Tuning a minibinder against a helix-turn-helix regulator

The target is a helix-turn-helix transcriptional regulator, or possibly one domain of it. The site is a mostly helical surface, with contributions from strands and loops.

Target sequence: MDPTSTHFHVPIPQDQRDACLGPDGSVAHVSRVIRMIQGRWKLPILFRLYADPALRTLRMKRDLPGISQKMLTQHLRELAHDGLIERIDFAEKPLRVEYRLTEMGQALLPVLIAARSFSTRYSEQDRADDPSRRSLSRSLQSK

Starting minibinder, 72 residues long: GAERVLAILRSRGYHKAAELLEVYMNPKLPVSAREGLHEVRAIVAEDPEYADEQLSDEEWAELYAAAEEEDQ

The predicted pose of the binder on its target:
């Protein structure tokens, strides 16, 4: 079975399909990824770091309107605990600390891009600037 | 330790700094009181949100001493 074909076919024998629901199966793994990025500020922080390398917390706070230093620090520590970002202390005077994506955090980007693409593809409002969405009177009369 | 550091900060009106330190004392995130205090010091020195909570060098030394008592 060609896993790159357009119709989704998972080449998993029947006896292995039940394992996908187990504690090390696909449901558990995907659920863990979703939990790692849950929270009001997790995705905004990650996307800010994807846009620019390594940021000091003050610069990041400025670019995330409405976040307090307490909330920023809390989310940064959670993201670091999950291994998506790392804290770098440059040991300078005055103190200089930055956060940057880890290899794992960078590897998450394609997953987030796919999620964005999914949402964009099925967003009717994002296609409102295409006047042919209702494309001429004969399109989908059976709607 | 962490409780003594928090008590000192709160008793002296450094409530924002105390709240920030509490973030580092989350039991799910293994950080010593000294390590958390080091992080808090770096942020307080830089972020204008803490302009009214600038601690003296002597106060920082006292907090570091209090943090180390927990590690005995």
């Amino acid at each position: 079975m060609d896993p790159t074909s357009t119709h989704f076919h998972v080449p998993i024998p029947q006896d292995q399909r039940d394992a996908c629901l187990g504690p090390d199966g696909s449901v558990a793994h995907v659920s863990r990824v979703i939990r790692m990025i849950q929270g009001r500020w997790k995705l905004p922080i990650l996307f800010r770091l994807y846009a620019d390398p390594a940021l000091r917390t003050l610069r990041m706070k400025r670019d995330l309107p409405g976040i307090s230093q307490k909330m920023l620090t809390q989310h940064l520590r959670e993201l670091a605990h999950d291994g998506l970002i790392e804290r770098i202390d440059f040991a300078e005077k005055p103190l200089r600390v930055e956060y940057r994506l880890t290899e794992m955090g960078q590897a998450l980007l394609p997953v987030l891009i796919a999620a964005r693409s999914f949402s964009t593809r099925y967003s009717e409002q994002d296609r409102a600037d295409d006047p042919s969405r209702r494309s001429l009177s004969r399109s989908l009369q059976s709607k | 330790g962490a409780e003594r550091v928090l008590a000192i900060l709160r008793s002296r009106g450094y409530h924002k700094a105390a709240e920030l330190l509490e973030v580092y004392m989350n039991p799910k995130l293994p950080v010593s009181a000294r390590e958390g205090l080091h992080e808090v010091r770096a942020i307080v020195a830089e972020d204008p949100e803490y302009a009214d909570e600038q601690l003296s060098d002597e106060e920082w030394a006292e907090l570091y001493a209090a943090a180390e008592e927990e590690d005995q």

All structures and binding effects here are computed predictions, not measurements.

At the start, the binder's second helix lays L20, V23 and Y24 across target Q69, T73, Q74 and R77. Its third helix and the following loop supply E39, E46, D47 and E49, which form salt bridges with target R87, R56 and K61. Each mutant is built from the best binder so far, the incumbent, and compared with it.

Is the V23A, Y24L, E46R mutant predicted to outperform the incumbent?

Result: No, it is predicted to underperform badly. Its bound position is uncertain, but E46R turns the acidic partner of target R56 into a like charge, which plausibly repels it. The other substitutions shrink side chains that rest on target T73.

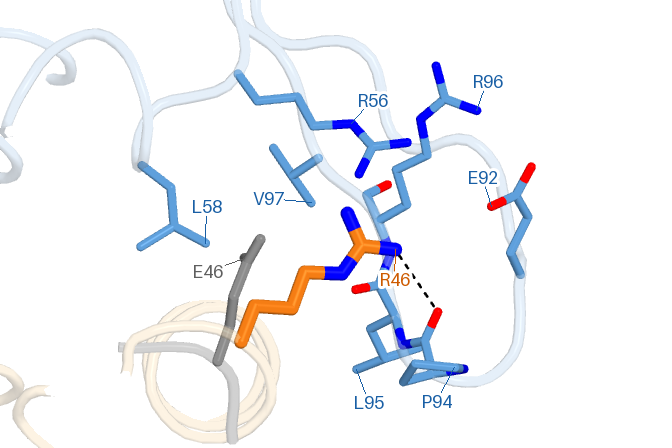
E46R near target R56 and L58, with the old side chain in gray, the new one in orange and target residues in blue. These views use one predicted model apiece and draw its polar contacts as dashes; a bond that most other predictions lack is treated as absent in the text.

Are L20S, L29S and E39D together enhancing, neutral or detrimental for affinity?

Result: Strongly detrimental, by prediction, and no reliable complex emerges. Small, polar serines probably cannot replace the leucines lying against target Q69, T73, R77 and H81, while aspartate shortens the reach to target R87.

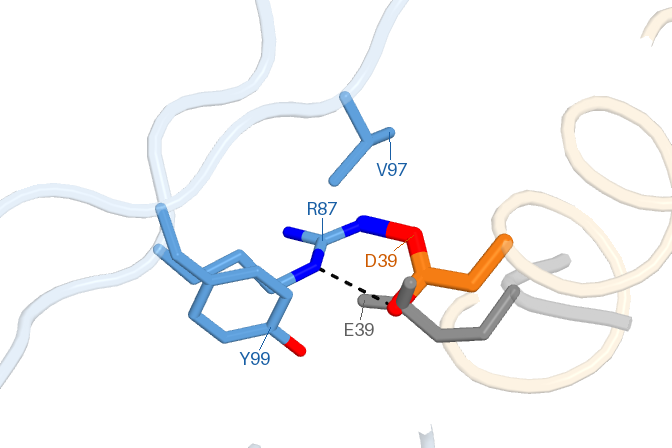
E39D with target R87, V97 and Y99.

Would ordering E19P, L20F and E49S give me a better binder?

Result: No, a much worse one is expected. The mutant cannot be placed with confidence. Proline may disrupt the second helix, phenylalanine may crowd target Q69 and T73, and serine lacks the charge to pair with target K61.

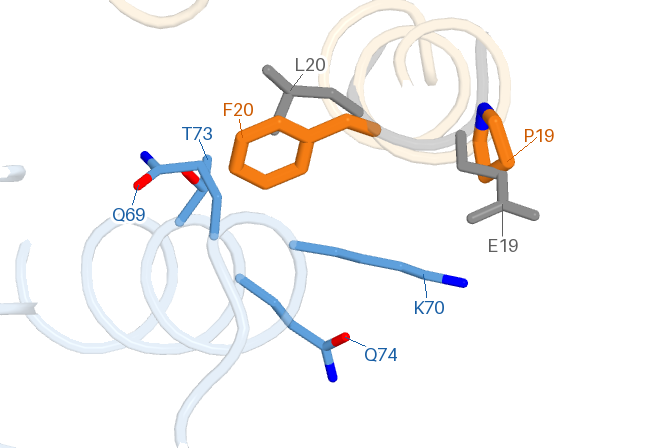
L20F and E19P overlaid on the incumbent's pose, near target Q69, K70 and T73.

What do V23F, Y24F and A42M do to complex formation?

Result: It is predicted to be strongly disfavoured. With no dependable structure, crowding is only a guess: binder V23 already touches target T73 and Q74, binder A42 touches target L95, and both become much larger.

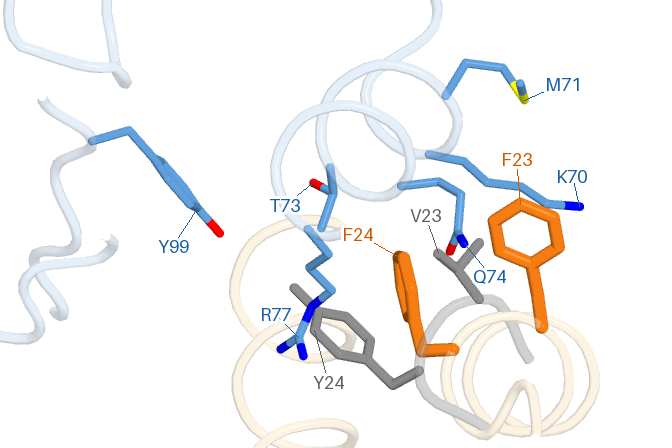
V23F and Y24F with target T73, Q74 and R77.

Does the L29G, V31I, E39Q mutant beat the incumbent?

Result: No, its predicted binding falls far short, and its placement is unresolved. Glycine removes the side chain resting on target R77 and H81 and may loosen the loop. Binder V31 only grazes target R77 beforehand, while E39Q neutralizes the partner of target R87.

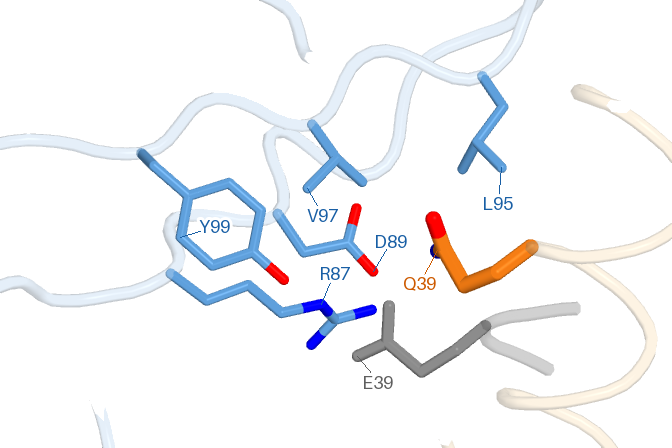
E39Q with target R87, D89 and L95.

How should we classify V23G, K28F and I43V for affinity?

Result: Highly detrimental in the prediction, with no convincing bound arrangement. Glycine may weaken the second helix and leave a gap at target T73 and Q74. Valine trims the side chain meeting target Q69, and phenylalanine replaces a lysine that only brushes target H81.

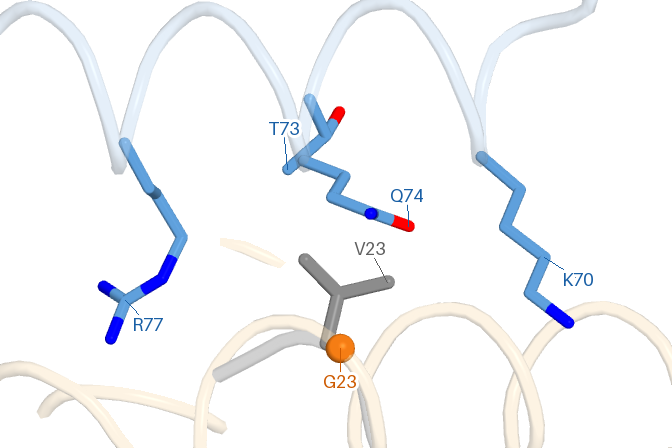
V23G overlaid on the incumbent's pose, near target T73, Q74 and R77.

Would A17T, L29I and H38Y buy me a better binder?

Result: Yes, a better one is predicted, and all three carry forward. In the binder's loop, I29 keeps leucine's contacts with target R77 and H81 and adds a backbone hydrogen bond to R77. Its branching near the backbone may help position the loop. Binder T17 has no lasting target contact, and Y38 touches target L95 less than histidine does, so L29I is a plausible but unproven cause.

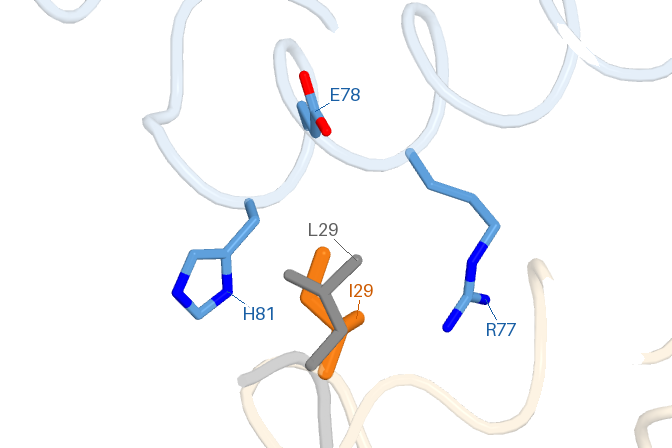
L29I with target R77, E78 and H81.

How does complex formation respond to V23T, A42L and Y50I?

Result: It is predicted to suffer greatly, and the geometry is uncertain. Threonine puts a hydroxyl into the packing at target T73 and Q74, leucine adds bulk beside target L95, and the aromatic ring against target Q69 disappears. Any of these could contribute.

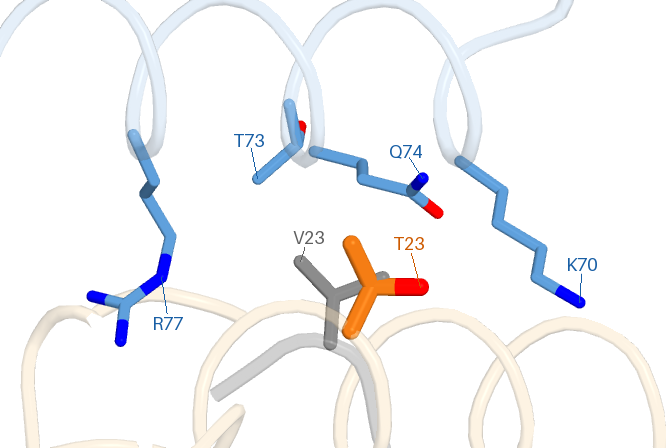
V23T overlaid on the incumbent's pose, near target T73 and Q74.

Is it fair to say that E19Q, A42V and I43S improve on the incumbent?

Result: No, modelled binding is far worse. Binder Q19 only skims target K70, where glutamate packs and offers an opposite charge. Yet binder V42 reaches target V97 as well as L95, and S43 still meets target Q69, so the contacts do not fully explain the drop.

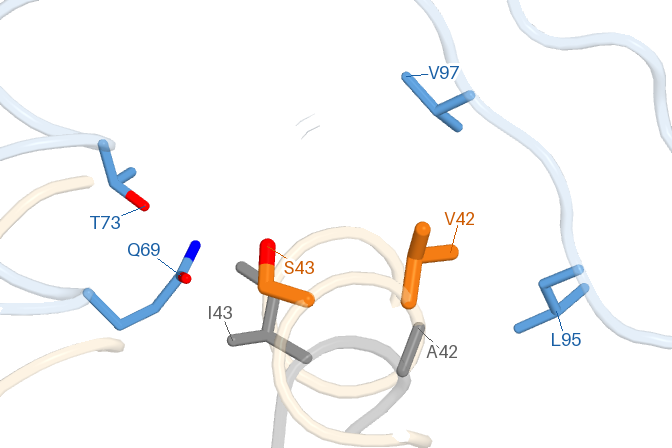
I43S and A42V with target Q69, L95 and V97.

Do V31K, E39M and A42V enhance affinity, reduce it or leave it alone?

Result: They sharply reduce predicted affinity, leaving no trustworthy complex. Lysine may be repelled by nearby target R77, and methionine cannot keep the salt bridge to target R87. Valine again enlarges the residue facing target L95.

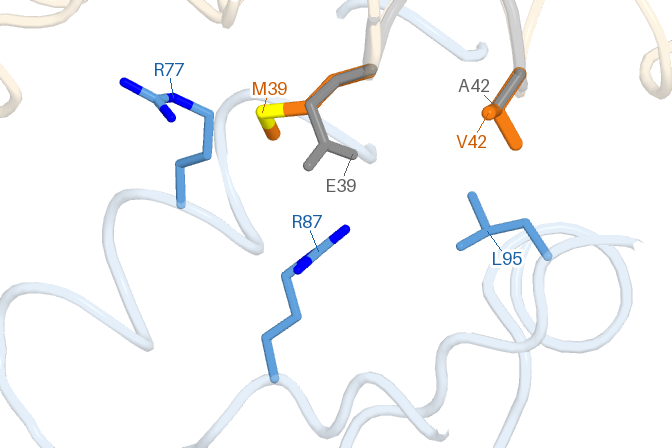
E39M and A42V overlaid on the incumbent's pose, near target R87 and L95.

Would I get a better binder by ordering I29G, E46Q and E49D?

Result: No, expect a far weaker one. Binder G29 keeps the backbone hydrogen bond to target R77 but loses the packing there and on target H81. Binder Q46 loses the salt bridge to target R56, although D49 keeps its bridge to target K61. Elsewhere, binder K28 settles against target H81, and D47 stops packing against target K61. The surviving bonds apparently cannot make up for the losses.

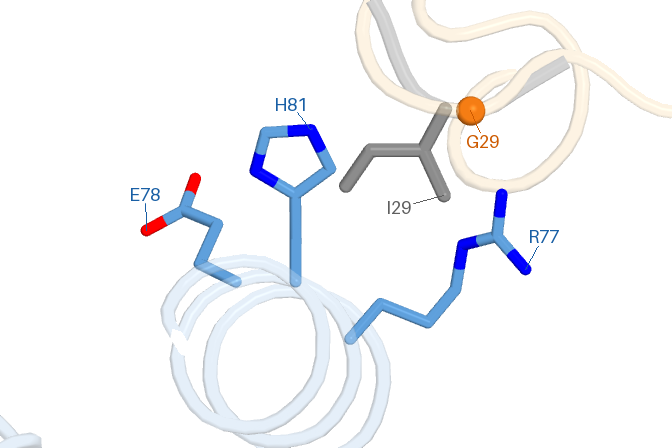
I29G with target R77, E78 and H81.

What is the forecast for complex formation with Y24F, A42K and E49M?

Result: It is predicted to be heavily disfavoured, with no clear docking position. Methionine cannot pair with target K61, a likely cost. Lysine also brings length and charge beside hydrophobic target L95, and binder position 24 loses its hydroxyl.

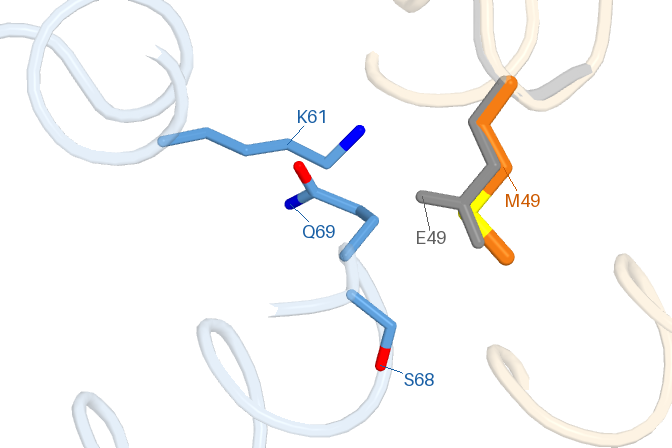
E49M overlaid on the incumbent's pose, near target K61, S68 and Q69.

Does the Y24V, I43N, E49M mutant outperform the incumbent?

Result: No, computed binding is much poorer. Its contacts cannot be read reliably, but valine probably covers less of target T73 and R77 than tyrosine does. Asparagine makes the contact with target Q69 more polar, and target K61 again loses an acidic partner.

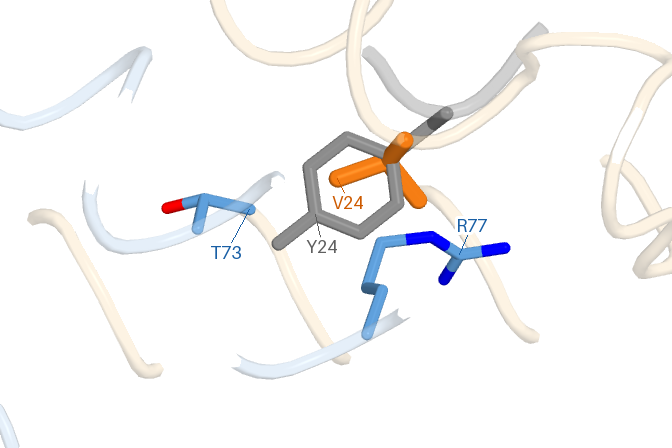
Y24V with target T73 and R77.

Is E39Q alone enhancing, neutral or detrimental for affinity?

Result: Enhancing, by prediction, and it joins the incumbent. On the third helix, Q39 trades the salt bridge with target R87 for a hydrogen bond and packing, while binder P48 gains contact with target L58. A neutral amide may suit an arginine that has acidic target D89 nearby. This suggests that the earlier loss with L29G, V31I and E39Q comes from the loop substitutions, although the background differs.

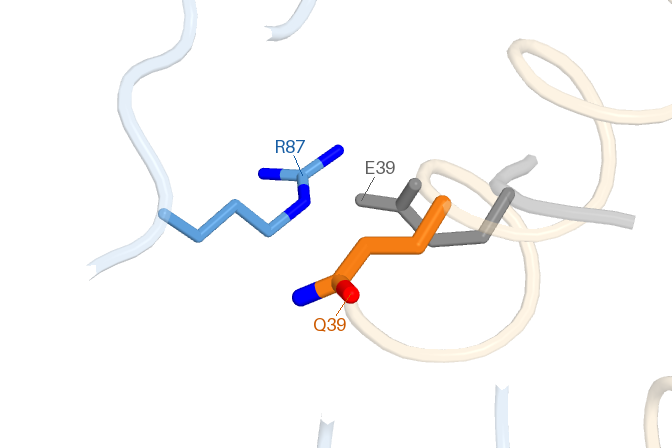
E39Q with target R87.

Would ordering N26D, L37V and E70A improve on the binder I have now?

Result: Yes, predicted binding improves, and all three are kept. The contacts do not explain why. Binder positions 37 and 70 make no steady target contact before or after, and D26 brings a negative charge close to target E78, normally a liability.

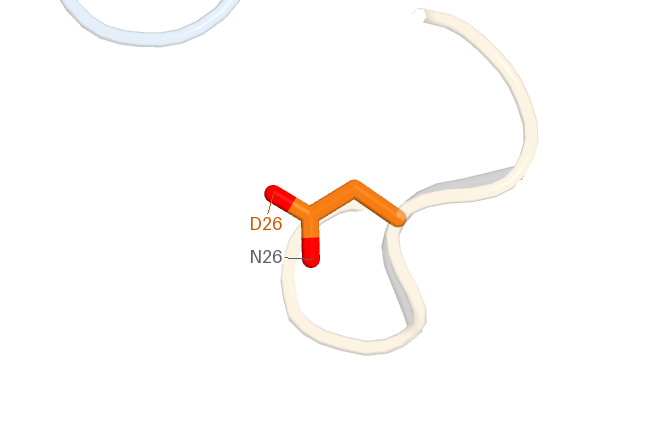
N26D, with no target residue close enough to be drawn.

What happens to complex formation with Q39M, E46R and E49L?

Result: It is predicted to be far less favourable, and no credible pose remains. The likely trouble is electrostatic: the salt bridges from binder E46 to target R56 and from binder E49 to target K61 become impossible, and arginine adds repulsion. Methionine also removes the amide beside target R87.

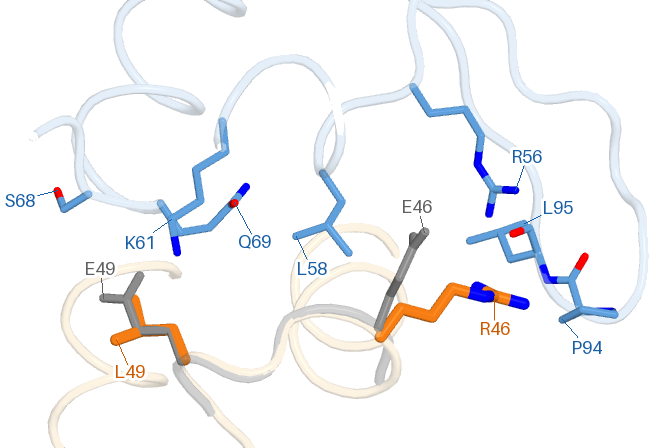
E46R and E49L overlaid on the incumbent's pose, near target R56, K61 and Q69.

The best design carries A17T, N26D, L29I, L37V, H38Y, E39Q and E70A, and is predicted to bind far better than the start, with a confidently modelled interface.

Final sequence: GAERVLAILRSRGYHKTAELLEVYMDPKIPVSAREGVYQVRAIVAEDPEYADEQLSDEEWAELYAAAEEADQ

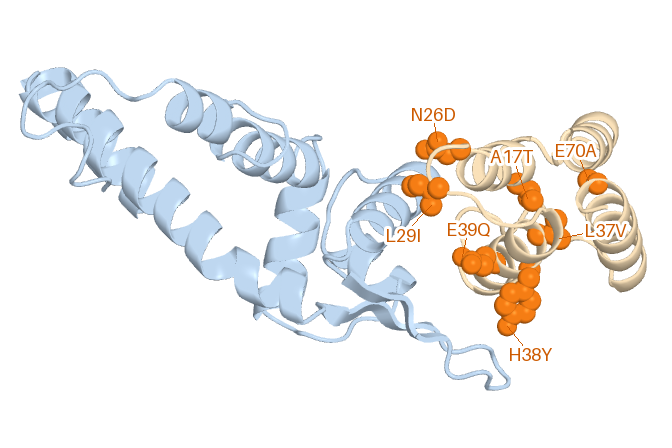
The final complex, with the target in pale blue, the binder in pale orange and side chains that differ from the start as orange spheres.

The predictions favour a binder that covers target Q69, K70, T73, Q74 and R77 with hydrophobic and aromatic side chains, here L20, V23, Y24, I43 and Y50. They also favour a branched hydrophobe at binder position 29 against target R77 and H81, and a small alanine at 42 against target L95. Acids belong at binder position 46, facing target R56, and at 47 and 49, facing target K61. At binder position 39, however, neutral glutamine is preferred to glutamate against target R87.

Only that last preference is isolated by a single substitution; the rest are inferred from contacts and combined mutants. With that limit, the predictions advise against glycine or serine at binder position 29, extra bulk at 42, disturbing the packing at 20, 23, 24 and 43, and removing or reversing the negative charges at 46 and 49.